Side-chain preferences of a minibinder against threonylcarbamoyl-AMP synthase

This site on threonylcarbamoyl-AMP synthase from Photorhabdus laumondii subsp. laumondii posed a problem of mixed chemistry. The target placed nonpolar and aromatic side chains, including phenylalanine, isoleucine and tyrosine, near a polar region of arginines, serines and exposed backbone. A binder spanning both had to cover greasy surface without stranding charged groups or hydrogen-bond partners. All structures and outcomes described here were computed, and none came from a binding measurement.

Target sequence: MSNEASPAFESVLTALKAEKVIAYPTEAVFGLGCDPDSEKAVNELLILKKRPWQKGLILIADNYEQLQPYLDDKLLTEEQKKAMFACWPGPVTWVIPAKFSAPKWLTGQFATLAVRVSDHPLVKQLCTFYGKPLVSTSANLNGLEPCRTAEEVRQQFGDKLPILNGDVGGRKNPSEIRDALTGELYRQG

Starting minibinder, 66 residues: MSPAEQEAISDVVLAEFRRLFRAGERREAERVLRDAIRATGGKLPRVRDMDIALQRIQFGPDSEDD

Predicted starting complex, target first:
């Protein structure tokens, strides 16, 4: 795919490579994200969100293979993997054991990562073009409603935050969250 | 620290968490678990139960996780 055909992607891809935070549409709301392997970018995101590092961060991906370098999925049974893959691609986040080597700025204080394989076309394209999963958290300043349009992002975060223009998906609510080992539903989608 | 002493610490931490959580003191309940995990480098027995408890708090109605 040519970057010449989409200046909006070029801008956010350049920002990701420069270890900056970007905004992009997801299934229900705009997300804030960055390169998951950049401690600098993740720290900027945590500061922007006033989010404690202990909570960890979600990874969103085009496909499961992008997530595997961070996950210790040999700890899942075949039935647990089937349940997970039956939901993906889709708006379901699974909490999965992390590799010991996974960055602490992603896992927070947990031995797990929360991850999803998205069916949103712009998320899939962004992750494919960048070649990696992205950090994902809702695009809102503390206490405010998550942004659902690029204009709302500009109003809440200012004009300097790079934005991938586009529409959020048709989901009303943020993703469902489940534990891959226990099956526990943490959040209804 | 002996395995018996580690179990006793986990008992105290989880009991304090449950007391605070039942009392509606969610921030304090969360802090008790986080501090215990940090202080022991995550080596306490039943740290998985502590993580699950923290996940339940974290993914509440105001969660920014998406």
């Amino acid at each position: 795919m040519s970057n010449e055909a989409s200046p909006a992607f070029e801008s956010v891809l350049t920002a990701l490579k420069a270890e900056k935070v970007i905004a992009y549409p997801t299934e229900a709301v705009f997300g804030l994200g960055c390169d998951p392997d950049s401690e600098k970018a993740v720290n900027e995101l945590l500061i922007l969100k006033k989010r404690p590092w202990q909570k960890g961060l979600i990874l969103i991906a085009d496909n499961y293979e992008q997530l595997q370098p961070y996950l210790d999925d040999k700890l899942l049974t075949e039935e647990q993997k089937k349940a997970m893959f039956a939901c993906w691609p889709g708006p379901v986040t699974w909490v999965i054991p992390a590799k010991f080597s996974a960055p602490k700025w992603l896992t927070g204080q947990f031995a797990t990562l929360a991850v999803r394989v998205s069916d949103h076309p712009l998320v899939k394209q962004l992750c494919t073009f960048y070649g990696k999963p992205l950090v994902s958290t809702s695009a809102n300043l503390n206490g405010l409603e998550p942004c659902r349009t690029a204009e709302e992002v500009r109003q809440q975060f200012g004009d300097k935050l790079p934005i991938l223009n586009g529409d959020v998906g048709g989901r009303k609510n943020p993703s469902e969250i489940r534990d891959a080992l226990t099956g526990e539903l943490y959040r209804q989608g | 620290m002996s395995p018996a002493e580690q179990e006793a610490i986990s008992d105290v931490v989880l009991a304090e968490f449950r007391r605070l959580f039942r009392a509606g003191e969610r921030r304090e309940a969360e802090r008790v678990l986080r501090d215990a995990i940090r202080a022991t480098g995550g080596k306490l027995p039943r740290v998985r139960d502590m993580d699950i408890a923290l996940q339940r708090i974290q993914f509440g109605p105001d969660s920014e996780d998406d």

The starting binder met the target mainly through helix 3 and an acidic tail, Glu64 to Asp66. Each trial applied mutations to the parent sequence, meaning the best-ranked design at that point, and was judged against it.

Trial 1 combined Ile37→Thr, Gln58→Thr and Glu64→Asp, and ranked far worse. In the parent, Ile37 on helix 2 grazed the target's Gln109, Gln58 on helix 3 hydrogen-bonded to the backbone of target Lys55, and Glu64 reached target Lys49 and Asn140. Shorter side chains may have fallen short of these partners, but the variant could not be placed reliably enough to tell.

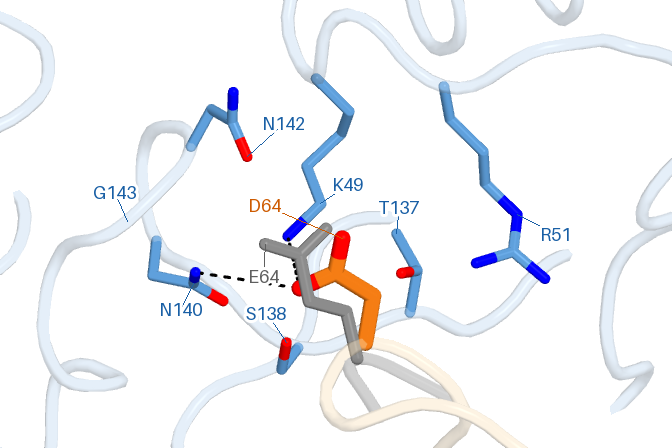
Glu64→Asp near target Lys49, Ser138 and Asn140, with the old side chain gray, the new one orange and target residues blue. The close-ups each come from a single predicted structure, whose polar contacts are dashed; the discussion ignores those that don't recur across predictions.

Trial 2, with Asp51→Trp, Gln55→Trp and Arg56→Tyr on helix 3, also ranked far worse. Asp51 and Gln55 had rested against the target's Phe110, while Arg56 had formed a salt bridge with target Glu184. No dependable binding mode emerged. Two tryptophans a helical turn apart were possibly too bulky for this face.

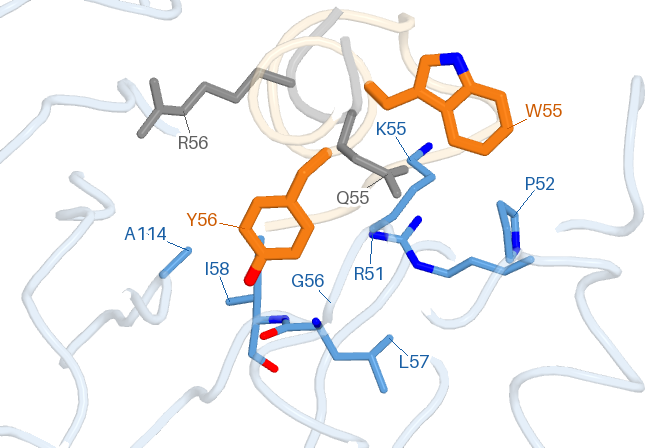
Arg56→Tyr and Gln55→Trp, with the parent binder laid onto the new pose, near target Arg51, Lys55 and Ile58.

In trial 3, Arg34→Leu and Ser63→Asp gave a design that ranked worse. Arg34 on helix 2 had lain against the target's Gln54 and Gln109, and Ser63 in the tail had brushed target Arg187. Leucine may have been a poor match for those polar neighbours, although the new arrangement was too uncertain to interpret.

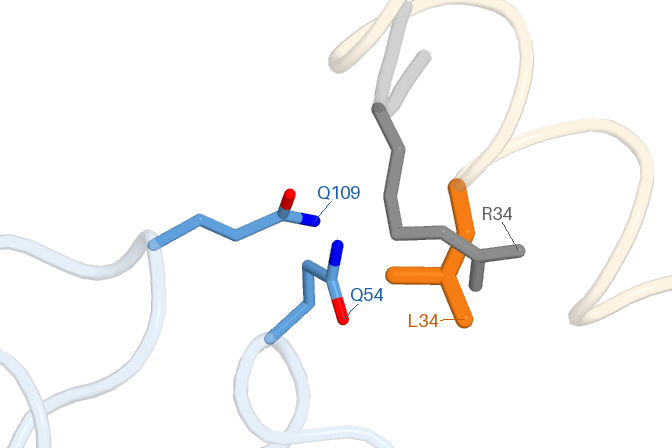
Arg34→Leu beside target Gln54 and Gln109.

Trial 4 introduced Ile52→Val, Phe59→Tyr and Ser63→Gln, and the result ranked far worse. Ile52 and Ser63 had made only glancing contact, whereas Phe59 on helix 3 had sat against the target's Ile177 and Tyr186. Adding a hydroxyl in those largely nonpolar surroundings was a plausible cost, but there was no trustworthy pose to confirm it.

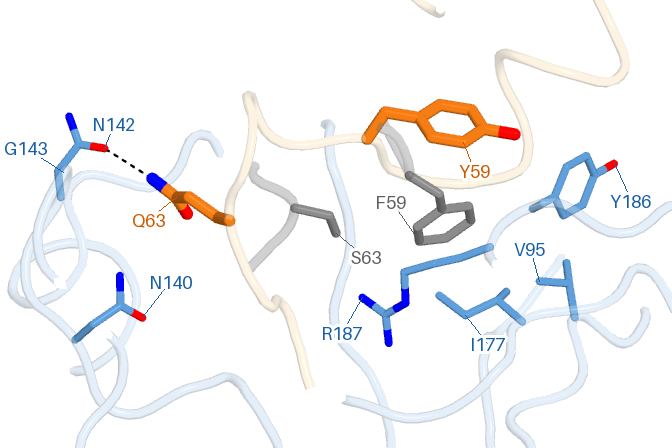
Phe59→Tyr and Ser63→Gln with target Val95, Ile177, Tyr186 and Arg187.

Arg38→Thr, Ser63→Asp and Asp65→Phe together ranked worse in trial 5. Position 38 on helix 2 had no lasting contact before or after. Asp63 gained a salt bridge to the target's Arg187, but Phe65 gave up the one to target Arg51, instead leaning on target Arg51, Lys55 and Ile58. The binder shifted, and Asp66 lost its backbone hydrogen bonds to target Arg116 and Ser136. This suggested that the placement of the tail's charges mattered, since their sum was unchanged.

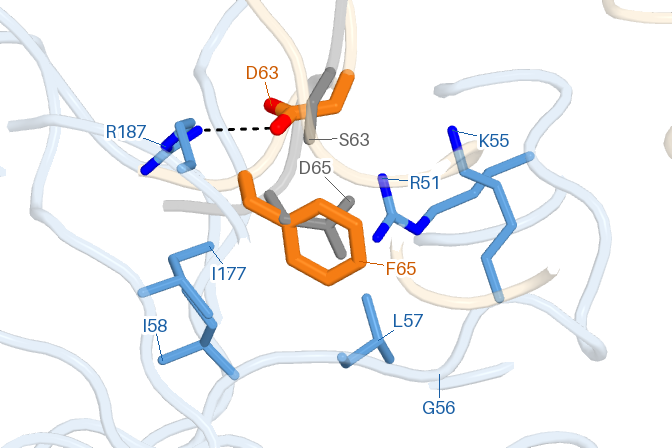
Asp65→Phe and Ser63→Asp with target Arg51, Lys55, Ile58 and Arg187.

Trial 6 paired Asp51→Leu with Arg56→Tyr and ranked far better, becoming the parent sequence. Position 51 left the target's Phe110 and only skimmed target Thr182, while position 56 lost its contacts with target Glu184 and Tyr186. Those losses did not explain the gain. Elsewhere, Arg27 on helix 2 began to touch target Lys104, despite their like charges, and hydrogen-bonded to the backbone of target Gly108. The pair may have acted indirectly, by letting helix 2 settle against the target.

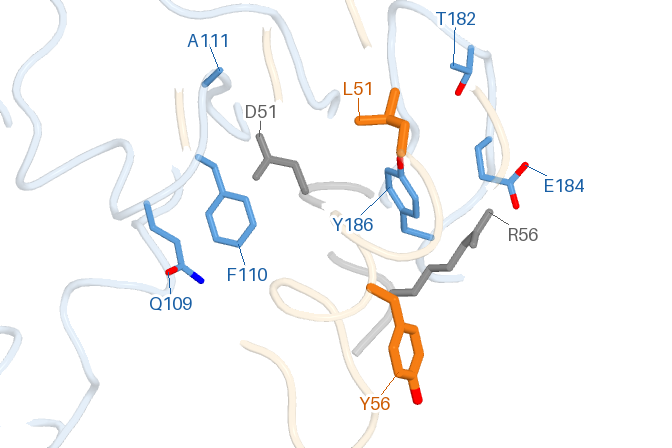
Arg56→Tyr and Asp51→Leu with target Phe110, Thr182, Glu184 and Tyr186.

With Glu30→Asp and Glu64→Ala, trial 7 ranked about the same, and the parent was retained. On helix 2, Asp30 preserved the glutamate's contacts with the target's Phe110 and Ala111, including the hydrogen bond to the latter's backbone. Ala64 lost the salt bridge to target Arg187 that Glu64 made in this parent. Either acid seemed adequate at position 30, and that bridge appeared dispensable.

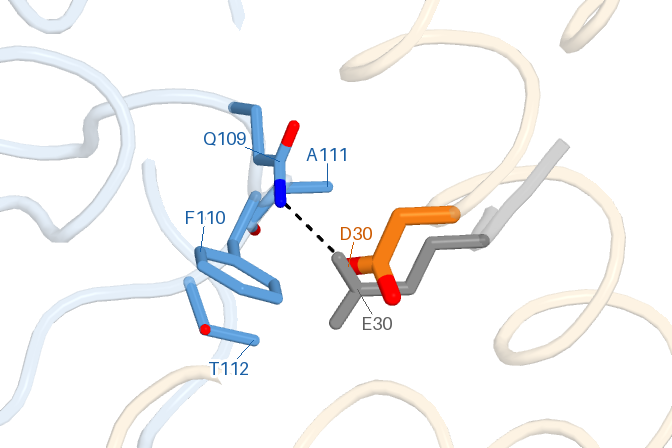
Glu30→Asp beside target Phe110, Ala111 and Thr112.

Trial 8 carried Pro3→Ala, Arg38→Val and Phe59→Leu, and ranked far worse. Pro3 on helix 1 had no persistent contact, Arg38 had touched the target's Leu75, and Phe59 had nestled among target Val95, Ala114, Ile177 and Tyr186. The variant had no convincing placement. Leucine may have filled that hydrophobic pocket less well than the ring, though it was not tested alone.

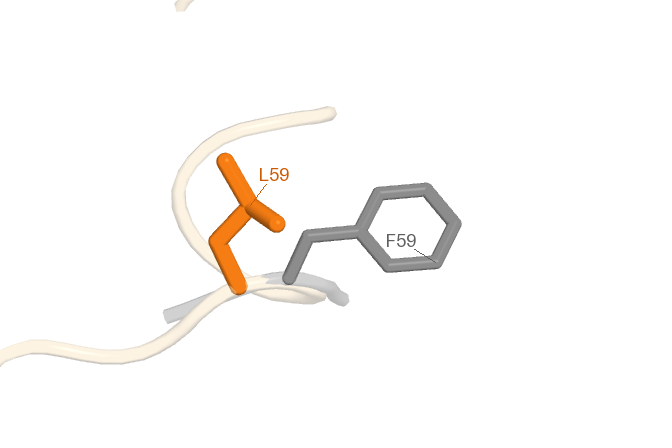
Phe59→Leu, with the parent binder laid onto the new pose.

The mutations of trial 9, Arg48→Asn and Ile52→Tyr, ranked far worse as a pair. Arg48 on helix 3 had hydrogen-bonded to the backbone of the target's Thr182 and formed a salt bridge with target Glu184; the shorter, neutral Asn48 did neither. Tyr52 kept contact with Glu184 and added target Tyr186. Leaving that carboxylate without its arginine, crowding it with a ring, or both could have been responsible.

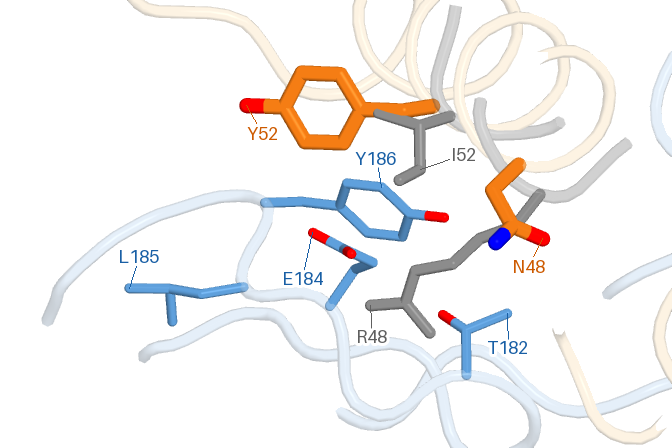
Ile52→Tyr and Arg48→Asn with target Thr182, Glu184 and Tyr186.

Trial 10 made Arg26→His and Arg38→Leu on helix 2 and ranked worse. His26 still hydrogen-bonded to the target's Gln109, and Leu38 still lay against target Leu75, so the local contacts offered little explanation. Farther off, Arg27 changed backbone partners and Arg48 lost its salt bridge to target Glu184, which may have contributed.

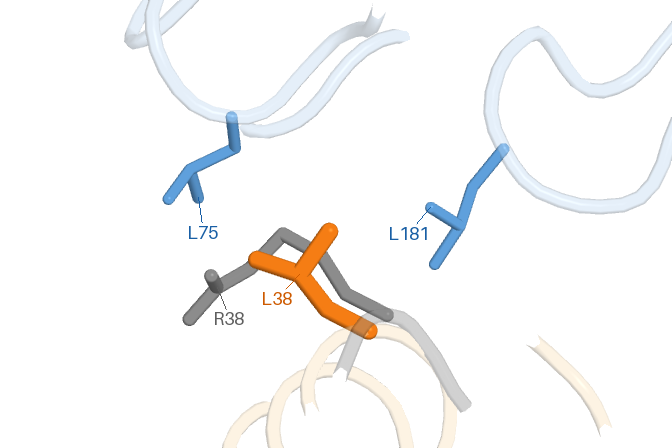
Arg38→Leu near target Leu75 and Leu181.

In trial 11, a design bearing Glu30→Ala, Phe59→Tyr and Glu64→Ile ranked far worse. Ala30 still touched the target's Phe110 but lost the hydrogen bond to the backbone of target Ala111. Tyr59 gained a hydrogen bond to target Thr112 and lost contact with target Ile177, while Ile64 could not pair with target Arg187. Because that salt bridge had been expendable in trial 7, positions 30 and 59 were the likelier causes.

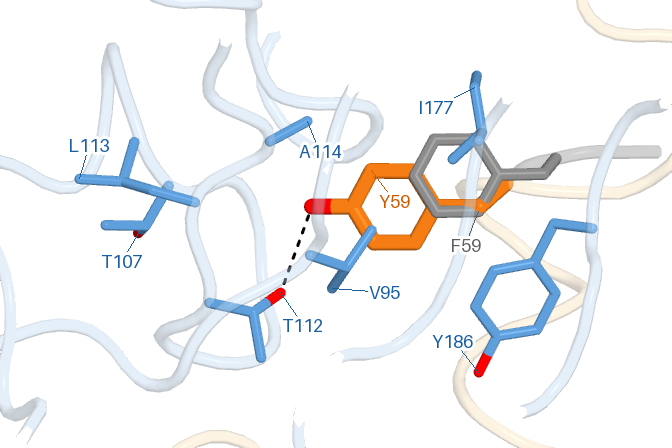
Phe59→Tyr among target Val95, Thr112, Ala114, Ile177 and Tyr186.

Trial 12 combined Arg27→Tyr, Ile52→Lys and Gln55→Ile, ranked slightly better, and supplied the next parent sequence. Tyr27 lay against the target's Phe100 and Ala111, removing the close approach of like charges at target Lys104. Lys52 added a salt bridge to target Glu184, and Ile55 touched target Phe110 as well as Tyr186. Each change was chemically reasonable, but the small gain could not be assigned to any one.

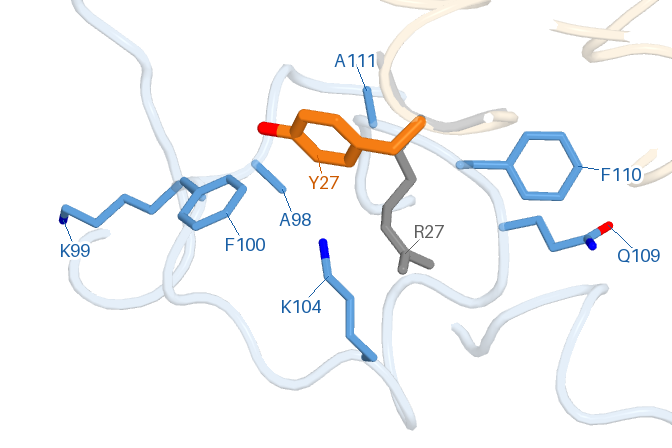
Arg27→Tyr with target Phe100, Lys104, Gln109 and Ala111.

Tyr27→Arg, Glu30→Ala and Ile55→Gln followed in trial 13, which ranked far worse. Glu30 had hydrogen-bonded to the target's Thr112 and the backbone of its Ala111, which an alanine side chain cannot do, and the variant found no well-defined pose. Since Arg27 and Gln55 had both belonged to the previous parent, suspicion fell chiefly on the missing carboxylate.

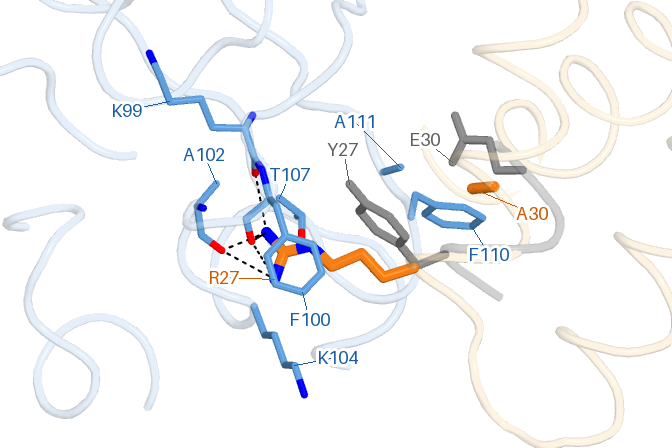
Tyr27→Arg and Glu30→Ala with target Phe100, Lys104, Phe110 and Ala111.

Trial 14 brought in Glu30→Arg, Lys52→Asn and Asp66→Trp, and likewise ranked far worse. The terminal Asp66 had formed salt bridges with the target's Arg116 and Arg187 and hydrogen bonds with target Ser175, a setting suited to a small acid. The mutations also reversed the charge at position 30 and removed a partner of target Glu184. Any of these could have hurt, and the modelled complex was too doubtful to distinguish them.

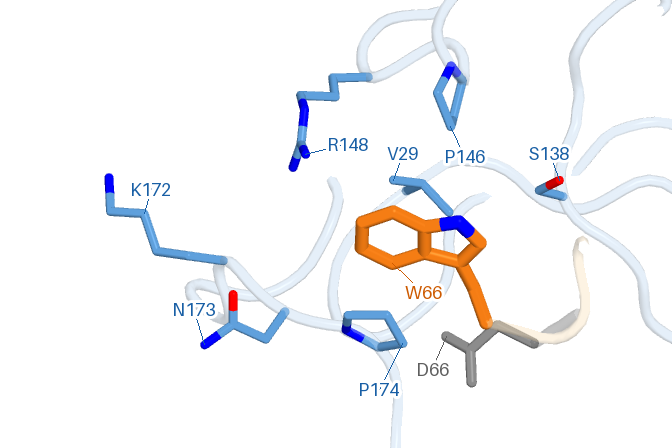
Asp66→Trp near target Ser138, Pro146, Arg148 and Pro174.

Arg38→Val, Ile55→Gln and Ile57→Ala left the ranking essentially unchanged in trial 15 and were not kept. Val38 held on to the target's Leu181 but lost its Leu75, and Gln55 kept target Tyr186 but lost target Phe110. Position 57 on helix 3 only grazed target Lys55 in either form. These positions appeared fairly tolerant, although new hydrogen bonds from Tyr27 to the target backbone may have offset some loss.

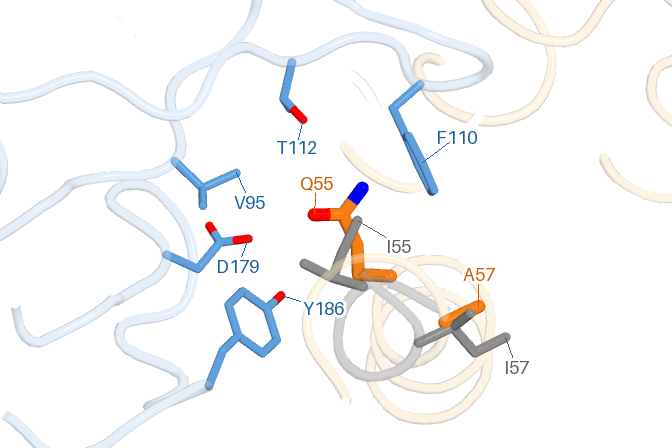
Ile55→Gln and Ile57→Ala with target Phe110, Thr112 and Tyr186.

Trial 16, with Tyr27→Arg and Lys52→Ile, ranked about level with the parent sequence, which stayed in place. Arg27 returned to the vicinity of the target's Lys104 but hydrogen-bonded to target Thr107 and the backbone of target Gly108. Ile52 touched target Glu184 without a salt bridge. The new hydrogen bonds perhaps balanced the less favorable electrostatics.

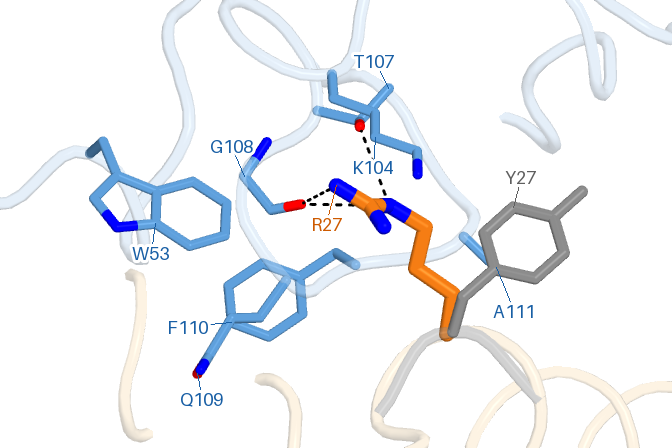
Tyr27→Arg beside target Lys104, Thr107, Gly108 and Gln109.

In trial 17, Arg38→Ala and Lys52→Ile ranked slightly worse. Ala38 reached the target's Leu75 but no longer its Leu181, and Ile52 again lacked the bridge to target Glu184. Glu30 also lost its hydrogen bond to target Thr112. The mild penalty was consistent with these being supporting contacts.

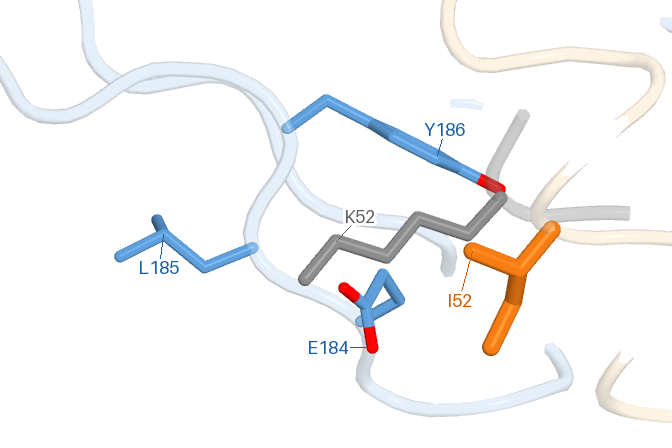
Lys52→Ile beside target Glu184, Leu185 and Tyr186.

Trial 18 paired Glu30→Thr with Lys52→Met and ranked far worse. The contacts of Glu30 with the target's Phe110, Ala111 and Thr112, and of Lys52 with target Glu184, gave way to an unresolved binding mode. Losing the lysine's charge had cost little in trials 16 and 17, so the short, neutral threonine was the more probable cause.

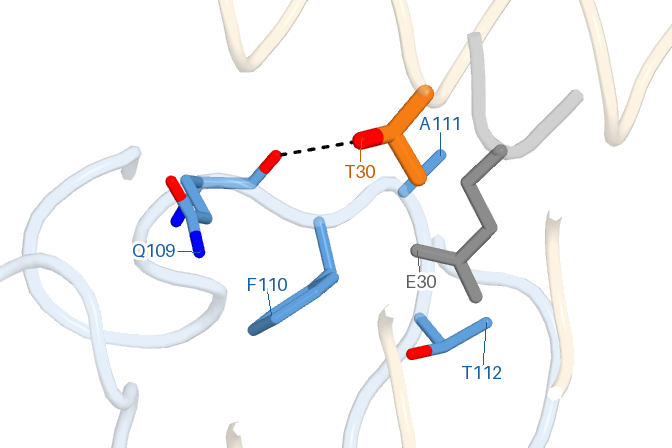
Glu30→Thr beside target Phe110, Ala111 and Thr112.

Trial 19 paired Tyr27→Arg with Leu51→Tyr and ranked better, so both mutations were kept. Where Leu51 had merely skimmed the surface, Tyr51 lay against the target's Leu181 and Thr182. Arg27 traded the tyrosine's contacts for hydrogen bonds to the backbone of target Gly108 and Phe110, again near target Lys104. Arg31 and Arg34 gained contact with target Phe100 and Leu75, respectively. As Tyr27→Arg had accompanied no gain in trial 16, the longer reach of Tyr51 was a plausible contributor, though not an isolated one.

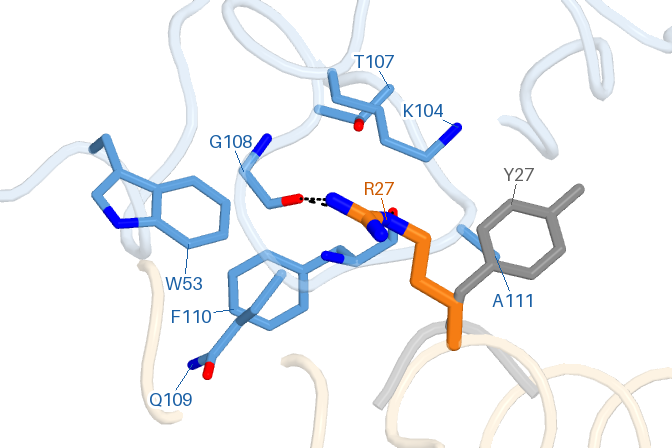
Tyr27→Arg with target Lys104, Gly108 and Phe110.

The design from trial 19 was the best overall and ranked far better than the start, with a confidently predicted interface. Its net mutations were Asp51→Tyr, Ile52→Lys, Gln55→Ile and Arg56→Tyr, all on helix 3.

Final sequence: MSPAEQEAISDVVLAEFRRLFRAGERREAERVLRDAIRATGGKLPRVRDMYKALIYIQFGPDSEDD

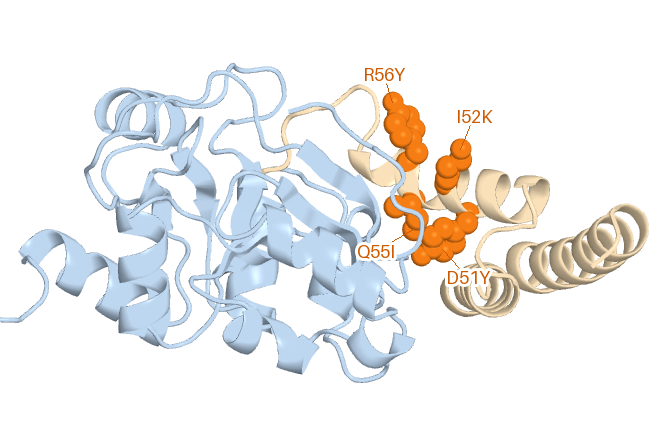
The whole final complex, with the target pale blue, the binder pale orange and side chains that differ from the start as orange spheres.

Taken together, the predictions favored three anchoring features, each inferred from mutations made in combination. The first was an acid at binder position 30, hydrogen-bonded to the target's backbone around Ala111; aspartate was tolerated, whereas every design with alanine, threonine or arginine there ranked far worse. The second was Phe59, set among target Val95, Ala114, Ile177 and Tyr186, where designs with tyrosine or leucine also ranked far worse. The third was the acidic pair Asp65 and Asp66, facing target Arg51, Arg116 and Arg187.

Around these, the predictions favored a more hydrophobic helix 3, with Tyr51 against target Leu181 and Thr182 and with Ile55 and Tyr56 against target Tyr186, plus a positive side chain at position 48 or 52 near target Glu184. Binder position 27 accepted arginine or tyrosine, and positions 38, 55, 57 and 64 each tolerated some substitution. For predicted binding, the changes to avoid were removing the acid at position 30, altering the ring at position 59, putting large aromatics in place of the tail's aspartates, and pairing Trp51 with Trp55 or Asn48 with Tyr52.